# Substitutions in a minibinder against a DUF3794 domain-containing protein

The target was a DUF3794 domain-containing protein from Eubacteriales.

Target sequence: MGKIQRDLIEYNGINDCPIKNTANFNQINIEERFCIPNQKPDMEQITRVWVKGKVVDYEIVKTPIGTSLEGQTVTGYKILVCGDINYKVEYVALEATQSVHTAHTTIPFCAYAVLPENTNPNARINSTILIEDVLSEQVDKRCIYNNITMMLLVDIC

Starting binder sequence: SFDSLSPAERRRLRREVLKGIKDKLESLLDQGEDAFARMEKVLAALKQLNSAKSYEEFVRVARQ

Folding the sequences together gives this model.
């Protein structure tokens, strides 16, 4: 997992490796507002963010075939996934000691990807979440706006 | 906020969501000319699920 420093924030978990040759993928954007628990002190400055996504469960589903708005034929198989994004933030507290604190949350998601026309509905599927980008913006002393871009990569075994 | 949900409860809820969406999509296979458009609406609703701010909201939106 890669590390990116942007402004005063170090982001951990953003993919820095070339994506392997895979035919089945989808890009997913998540916007989320996270407020630190009441027992934690107010935030002055976010310093580090960790993000990791995982697929927890999936289903292969047969769906109608048709033509997209771009004129492409969409196949009749999809993978549906649900998973979690684990998010952790480190911050300097808005207090005289400027002590360092952390907080975390789990962000649920569902997504899909188009599968080949000849997909075996009983095929074994490996699916992976790669985090492509993360932006964490402090909204106020207690809350963060998160924008997470990720890829669902699907490998049919 | 339902961040305190146990891992088992989270898995059950995710399974429920997947099954619900799968059932909706499969029900479209015999609906003729409108099936593809309705499928696109169901799949677009996945973006609505990803805007949920808690597991409770996530489940509520998924059941629609």
């Amino acid at each position: 997992m890669g590390k990116i420093q942007r402004d005063l924030i170090e982001y951990n978990g953003i993919n820095d490796c070339p994506i392997k040759n895979t035919a089945n993928f989808n890009q997913i954007n998540i916007e989320e507002r996270f407020c630190i628990p009441n027992q934690k002190p107010d935030m002055e400055q976010i310093t580090r963010v960790w993000v990791k996504g995982k697929v927890v469960d999936y289903e292969i589903v047969k769906t109608p075939i048709g033509t997209s708005l771009e004129g492409q034929t969409v196949t009749g198989y999809k993978i549906l996934v649900c998973g979690d994004i684990n998010y952790k933030v480190e911050y300097v507290a808005l207090e005289a000691t400027q002590s360092v604190h952390t907080a975390h949350t789990t962000i649920p998601f569902c997504a899909y990807a188009v599968l080949p026309e000849n997909t075996n509905p009983n095929a074994r599927i490996n699916s992976t979440i790669l985090i492509e980008d993360v932006l964490s913006e402090q909204v106020d002393k207690r809350c963060i706006y998160n924008n997470i871009t990720m890829m669902l990569l699907v490998d049919i075994c | 906020s339902f961040d305190s949900l146990s891992p088992a409860e989270r898995r059950r809820l995710r399974r429920e969501v997947l099954k619900g969406i799968k059932d909706k999509l499969e029900s479209l296979l015999d609906q003729g000319e409108d099936a593809f458009a309705r499928m696109e609406k169901v799949l677009a609703a996945l973006k609505q699920l990803n805007s949920a701010k808690s597991y409770e909201e996530f489940v509520r939106v998924a059941r629609q």

All structures and binding effects described here were predicted by computer, not measured in a laboratory.

## Design 1: K47E

Binder K47, in helix 2, had no steady contact with the target. Reversing its charge with glutamate gave a predicted gain, and this design became the template for further substitutions.

E47 made no steady contact either, but binder L43 reached target K78, and hydrogen bonds formed to target I60 and T73, while binder F36 and M39 lost some contacts. A negative charge may suit the neighborhood of target K78 better than a positive one.

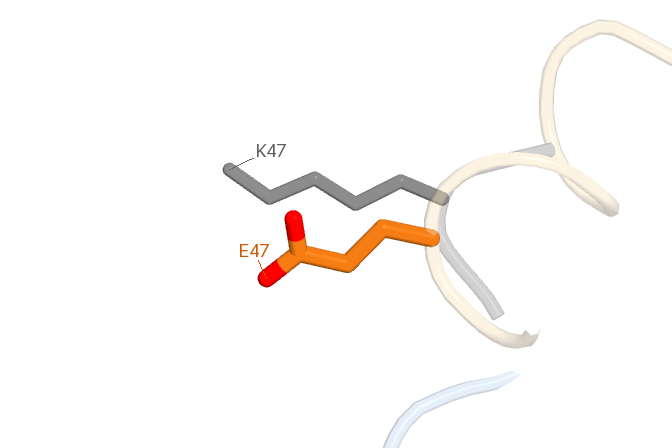
K47E, with the old side chain gray and the new one orange; target residues, blue in other close-ups, are too distant to appear. Each close-up shows one of several predicted models, with close polar atoms joined by dashes; the discussion ignores those that don't recur across predictions.

## Design 2: L18I and L43I

Two binder leucines became isoleucine. L18, in helix 1, lay against target D57, Y58, E59, L80, V81 and C82, while L43, in helix 2, touched target K78 and Y112. The pair produced a large predicted loss and was dropped.

I18 lost target D57 and C82, and I43 lost K78. Isoleucine branches closer to the backbone, which may have spoiled the fit at either site.

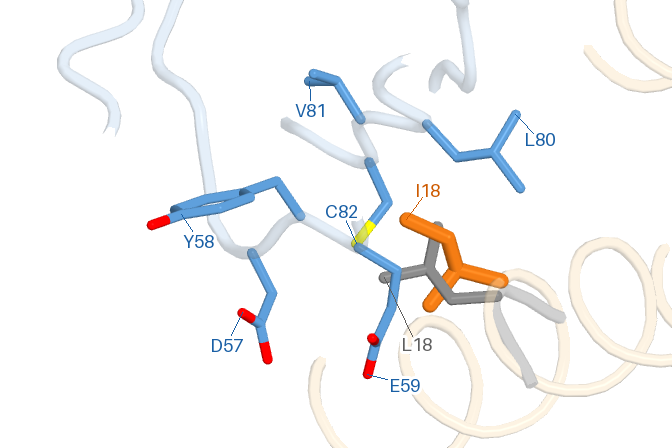
L18I beside target D57, Y58, E59, L80, V81 and C82.

## Design 3: R10Q and L43F

Glutamine replaced binder R10, a helix 1 residue without a steady target partner, and phenylalanine replaced L43 beside target K78 and Y112. This design greatly underperformed the template in silico and was discarded.

The binder could no longer be placed reliably on the target. An oversized ring at position 43 is a plausible cause, although R10Q may have contributed.

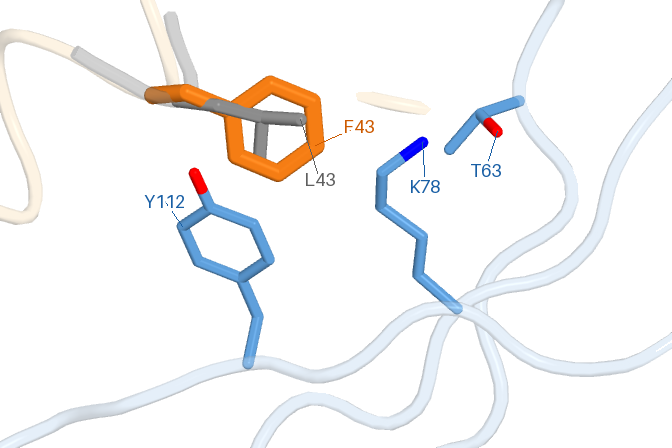
L43F with target T63, K78 and Y112.

## Design 4: V17T and M39P

Binder V17, in helix 1, touched target C82, and binder M39, in helix 2, touched target P64. Changing them to threonine and proline, respectively, brought a large predicted loss, so the template stood.

The more polar T17 lost its contact, whereas P39 still met target P64. Proline lacks a backbone amide hydrogen and may have distorted helix 2, but the two effects could not be separated.

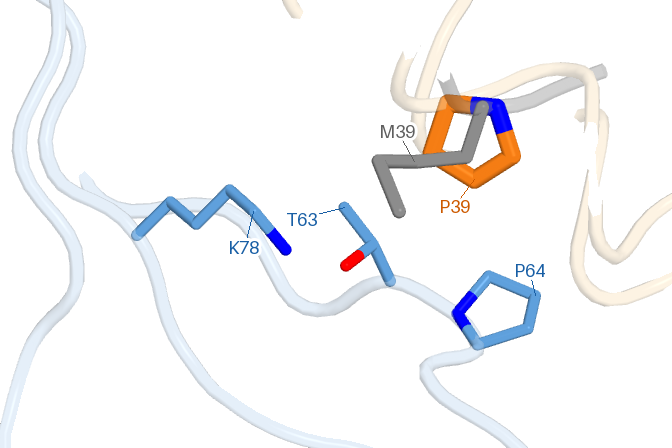
M39P near target T63, P64 and K78.

## Design 5: L25R

Arginine replaced binder L25, which rested on target V61, T63 and L80 from helix 1. The predicted loss was large, and leucine stayed.

No dependable model of the complex emerged. This mostly nonpolar patch probably could not compensate for stripping water from a charged group.

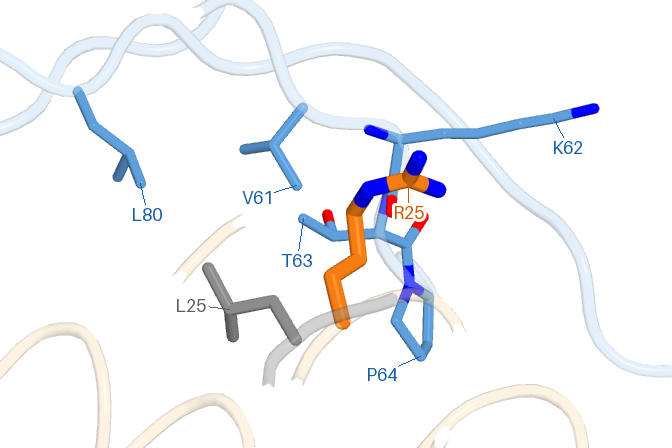
L25R laid onto the template's pose, with target V61, K62, T63, P64 and L80.

## Design 6: L43I

Binder L43, the neighbor of target K78 and Y112, now became isoleucine on its own. The design underperformed in silico and was not kept.

I43 retained target Y112 but lost K78, suggesting that leucine's shape spans them better. The loss was smaller than in design 2, implying that L18I had added a cost there.

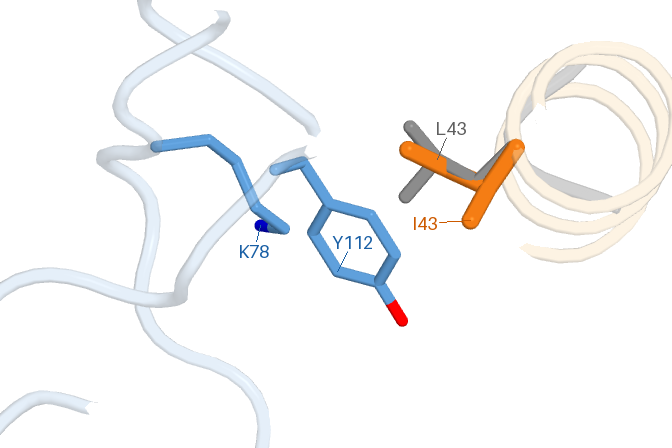
L43I next to target K78 and Y112.

## Design 7: M39F

Phenylalanine took the place of binder M39, which touched target P64. A predicted loss followed, leaving the template unchanged.

F39 met target T63 instead. In binder helix 1, L25 lost target T63 and L80, and E26 lost target V61. The rigid ring may have displaced neighbors that flexible methionine accommodated.

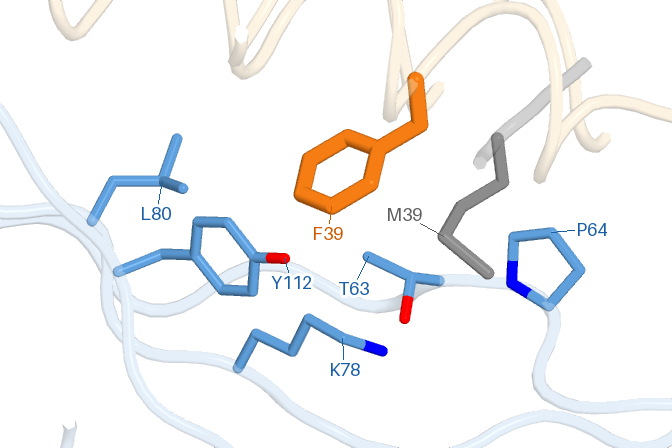
M39F among target T63, P64, K78, L80 and Y112.

## Design 8: L18R and L28M

Binder L18, bridging target D57–E59 and L80–C82, became arginine. Farther along helix 1, L28, which touched target P64, became methionine. Together they underperformed by a wide margin in silico, and neither was retained.

R18 formed salt bridges with target D57 and E59 but lost V81, and binder R15 lost its own bridge to E59. M28 only grazed target P64. The new charge may have competed with an existing one, though poorer packing at either site could also be responsible.

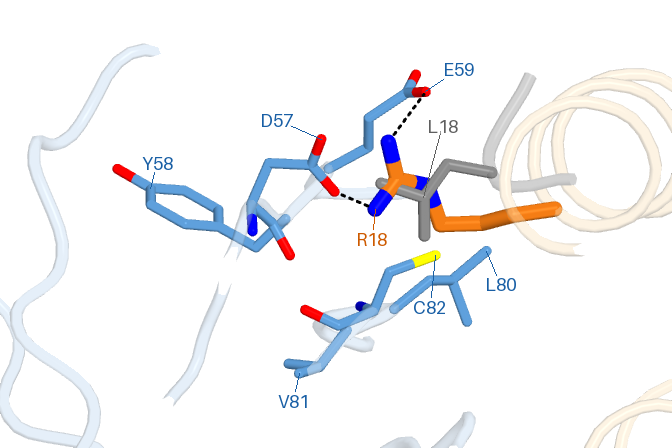
L18R with target D57–E59 and L80–C82.

## Design 9: F36V

Binder F36, in helix 2, lay against target I65 and G66. Shrinking it to valine left predicted binding about the same, and the template kept phenylalanine.

V36 held those contacts and added target P64, so an aromatic ring appeared unnecessary here.

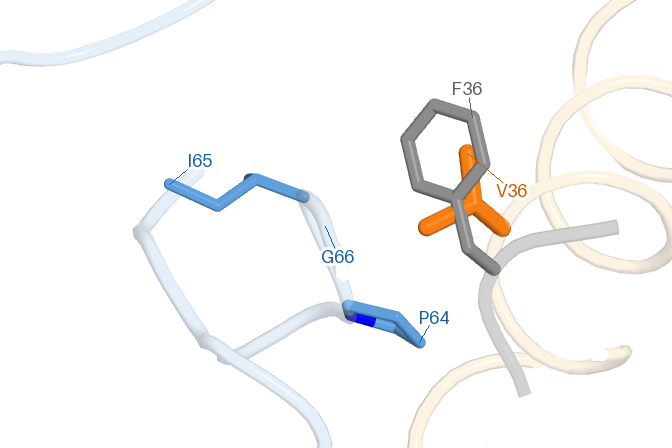
F36V beside target P64, I65 and G66.

## Design 10: L46F

Binder L46, in helix 2, contacted target C110, A111 and Y112. With phenylalanine there, the design outperformed the template in silico and replaced it.

F46 kept those partners and extended to target L80, while binder E47 came against target Y112. The larger ring probably filled spare nonpolar space across neighboring target strands.

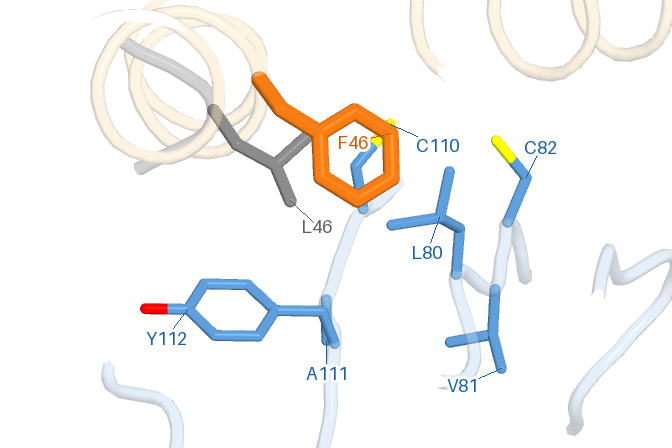
L46F with target L80–C82 and C110–Y112.

## Design 11: F2W

In the binder's N-terminal loop, F2 rested on target P108. Tryptophan made no appreciable difference in silico and was not adopted.

W2 touched target T106 as well as P108, but the added surface apparently contributed little.

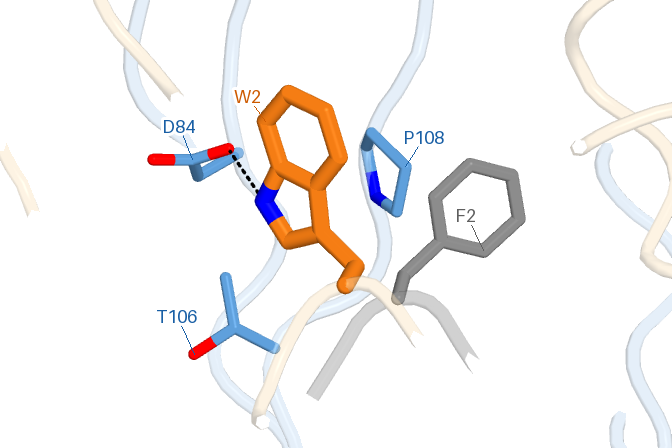
F2W near target D84, T106 and P108.

## Design 12: E26D

Binder E26, in helix 1, leaned on target V61. Aspartate, with the same charge and one less methylene, caused a large predicted loss. Glutamate was retained.

D26 had no steady target contact, and helix 1 suffered elsewhere: binder K22 lost its salt bridge to target E59, L18 lost target V81, and L25 lost target T63. Although helix 2 gained contacts, glutamate's length probably mattered for seating helix 1. Charged residues can also pack through their carbon chains.

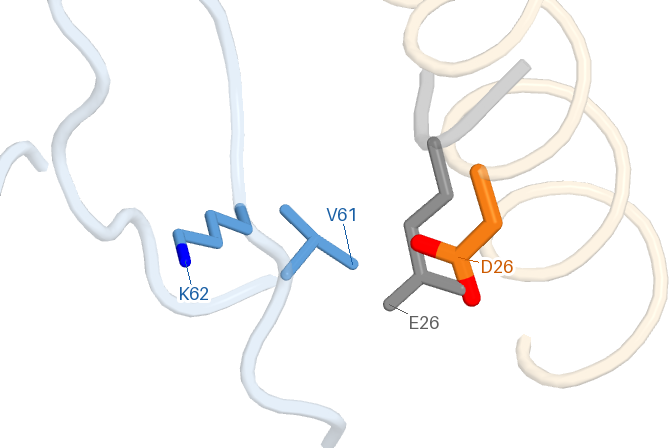
E26D alongside target V61 and K62.

## Design 13: F36Y

Tyrosine added a hydroxyl to binder F36, next to target I65 and G66. The computed result was essentially neutral, and the template stood.

Y36 kept only target I65. Together with F36V, this suggested a tolerant position.

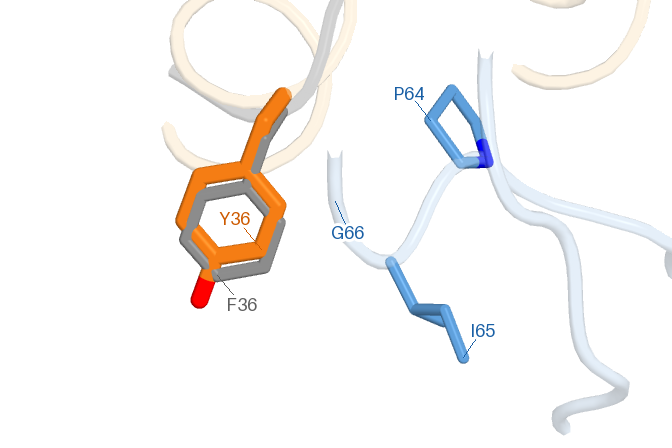
F36Y with target P64, I65 and G66.

## Design 14: N50R and E56I

Binder loop residue N50, which touched target I30 and F109 and hydrogen-bonded to the backbone of C110, became arginine. Binder E56, in helix 3 and without steady target contact, became isoleucine. The combination yielded a predicted gain and became the template.

R50 kept target I30 and F109 but lost the hydrogen bond, and I56 stayed off the interface. Elsewhere, binder F2, D3 and V17 gained packing with target T106, T105 and C82, respectively, while F46 lost target Y112. These shifts did not clearly explain the gain, and neither substitution could be credited alone.

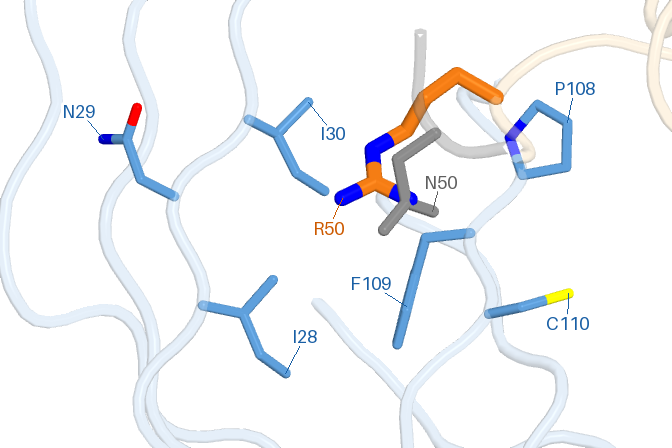
N50R beside target I28–I30 and P108–C110.

## Design 15: F2W

Tryptophan again replaced binder F2, which now touched both target T106 and P108. The design roughly matched the template in silico and was not carried forward.

W2 had the same partners, so phenylalanine seemed to cover this patch adequately.

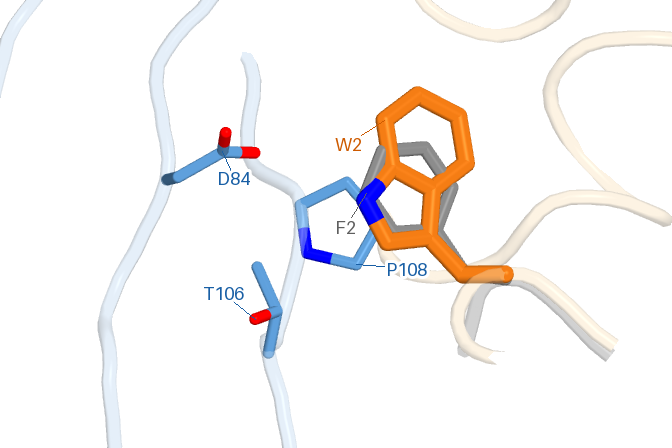
F2W with target D84, T106 and P108.

## Design 16: L18A

Binder L18, now against target D57, Y58, L80, V81 and C82, was cut back to alanine. The result was a large predicted loss, and leucine remained.

A18 merely brushed target E59. Binder R15 also lost its hydrogen bond to the backbone of target Y58, and V17 lost target C82. Truncation probably left a cavity in the interface.

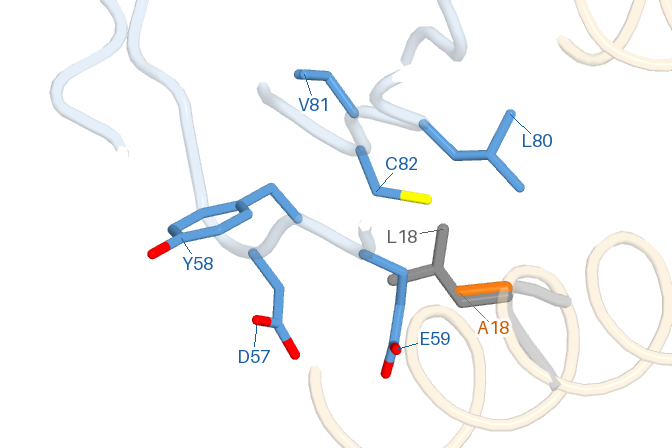
L18A facing target D57–E59 and L80–C82.

## Design 17: L18Y

The same binder leucine, spanning the target strands around Y58 and V81, was enlarged to tyrosine. In silico the design underperformed heavily, and it was set aside.

Y18 hydrogen-bonded to target D57 and to the backbones of D57 and C82, but lost V81. Binder F2 lost target T106, and D3 lost target T105. The bulky ring may have shifted the binder at a cost that new hydrogen bonds could not repay.

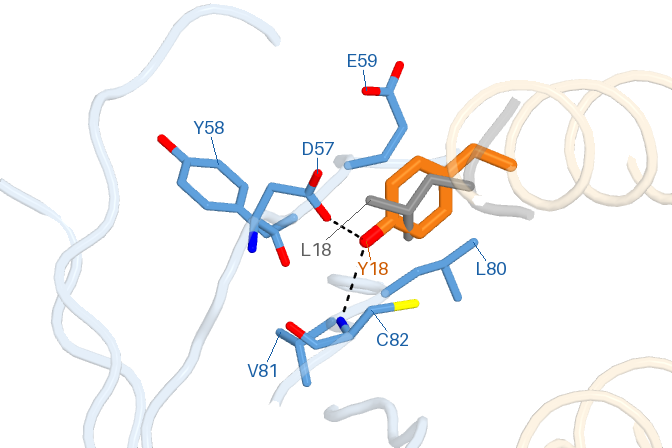
L18Y among target D57–E59 and L80–C82.

## Design 18: R14Q

Binder R14, in helix 1, touched target V56 and C82 and formed a salt bridge with D84. Substituting glutamine had little predicted effect, and arginine stayed.

Q14 preserved the packing and hydrogen-bonded to target D84, suggesting that a neutral donor was sufficient.

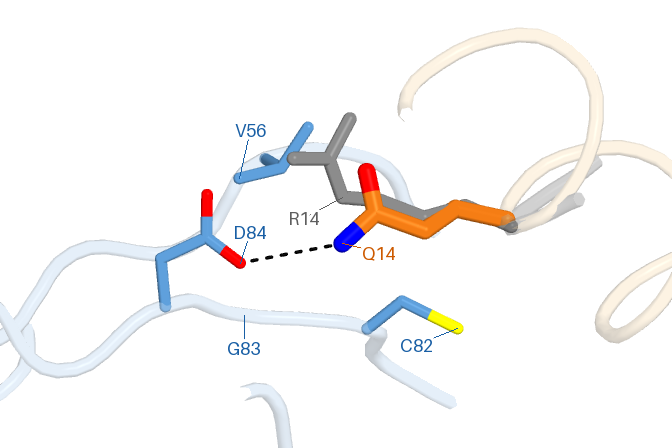
R14Q with target V56, C82, G83 and D84.

## Design 19: R11H and R14Q

Histidine replaced binder R11, which had no steady target contact from helix 1, and glutamine again replaced R14 beside target V56, C82 and D84. Predicted binding was about level with the template, which was retained.

H11 touched target V56 and D57 and hydrogen-bonded to the latter, while Q14 behaved as before. Because R14Q alone was also neutral, histidine's new contacts apparently brought no net benefit.

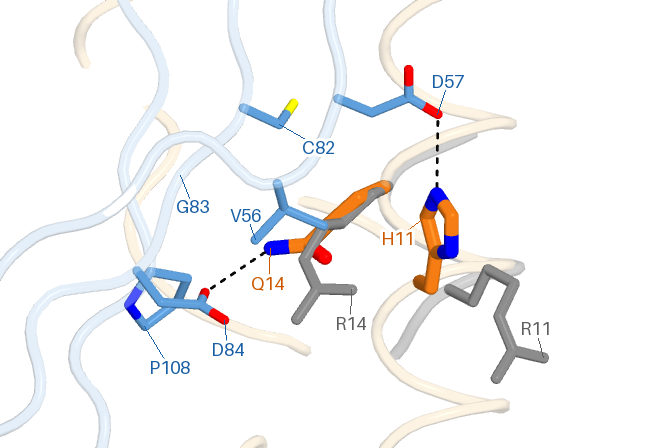
R11H and R14Q near target V56, D57, C82, G83, D84 and P108.

## The resulting binder

Design 14 was the best overall, carrying L46F, K47E, N50R and E56I. It showed a large predicted gain over the starting binder, and its interface was modelled with confidence.

Final binder sequence: SFDSLSPAERRRLRREVLKGIKDKLESLLDQGEDAFARMEKVLAAFEQLRSAKSYIEFVRVARQ

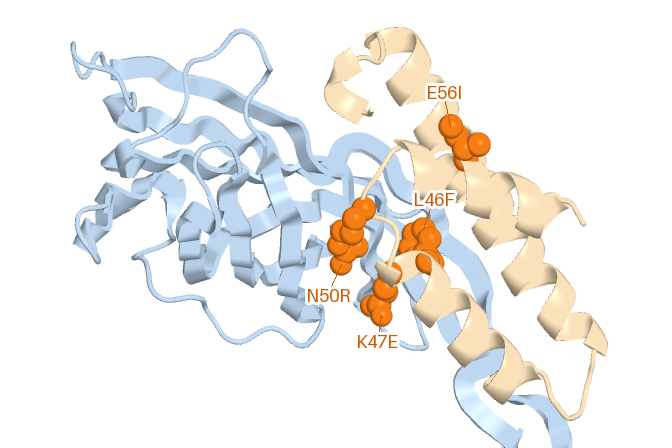
The final complex, with the target pale blue, the binder pale orange and side chains that differ from the start as orange spheres.

## What this target wants from a binder

The predictions favor a closely fitted helix 1 lying across the target's strands. Binder position 18 prefers leucine against target Y58 and L80–C82: alanine and tyrosine each caused large predicted losses, as did paired substitutions containing isoleucine or arginine. Position 25 favors a nonpolar side chain over arginine, and position 26 favors glutamate's reach to target V61. Binder R15 and K22 complement the target's acidic D57 and E59 patch, although neither was varied.

In helix 2, the predictions favor flexible methionine at 39, leucine at 43, phenylalanine at 46 and glutamate over lysine at 47. Beyond that helix, R50 and I56 are supported only as a pair. Other binder positions allow more freedom: phenylalanine or tryptophan at 2, arginine or glutamine at 14, and phenylalanine, valine or tyrosine at 36.

The predictions argue against shortening residues 18 or 26, burying charge at 25, adding a bulky ring at 39 or placing isoleucine at 43. Proline at 39 and phenylalanine at 43 are also suspect, though each appeared only with another substitution. Extra hydrogen bonds and salt bridges did not by themselves signal a predicted gain, and preserving the fit of the central side chains appeared to matter more.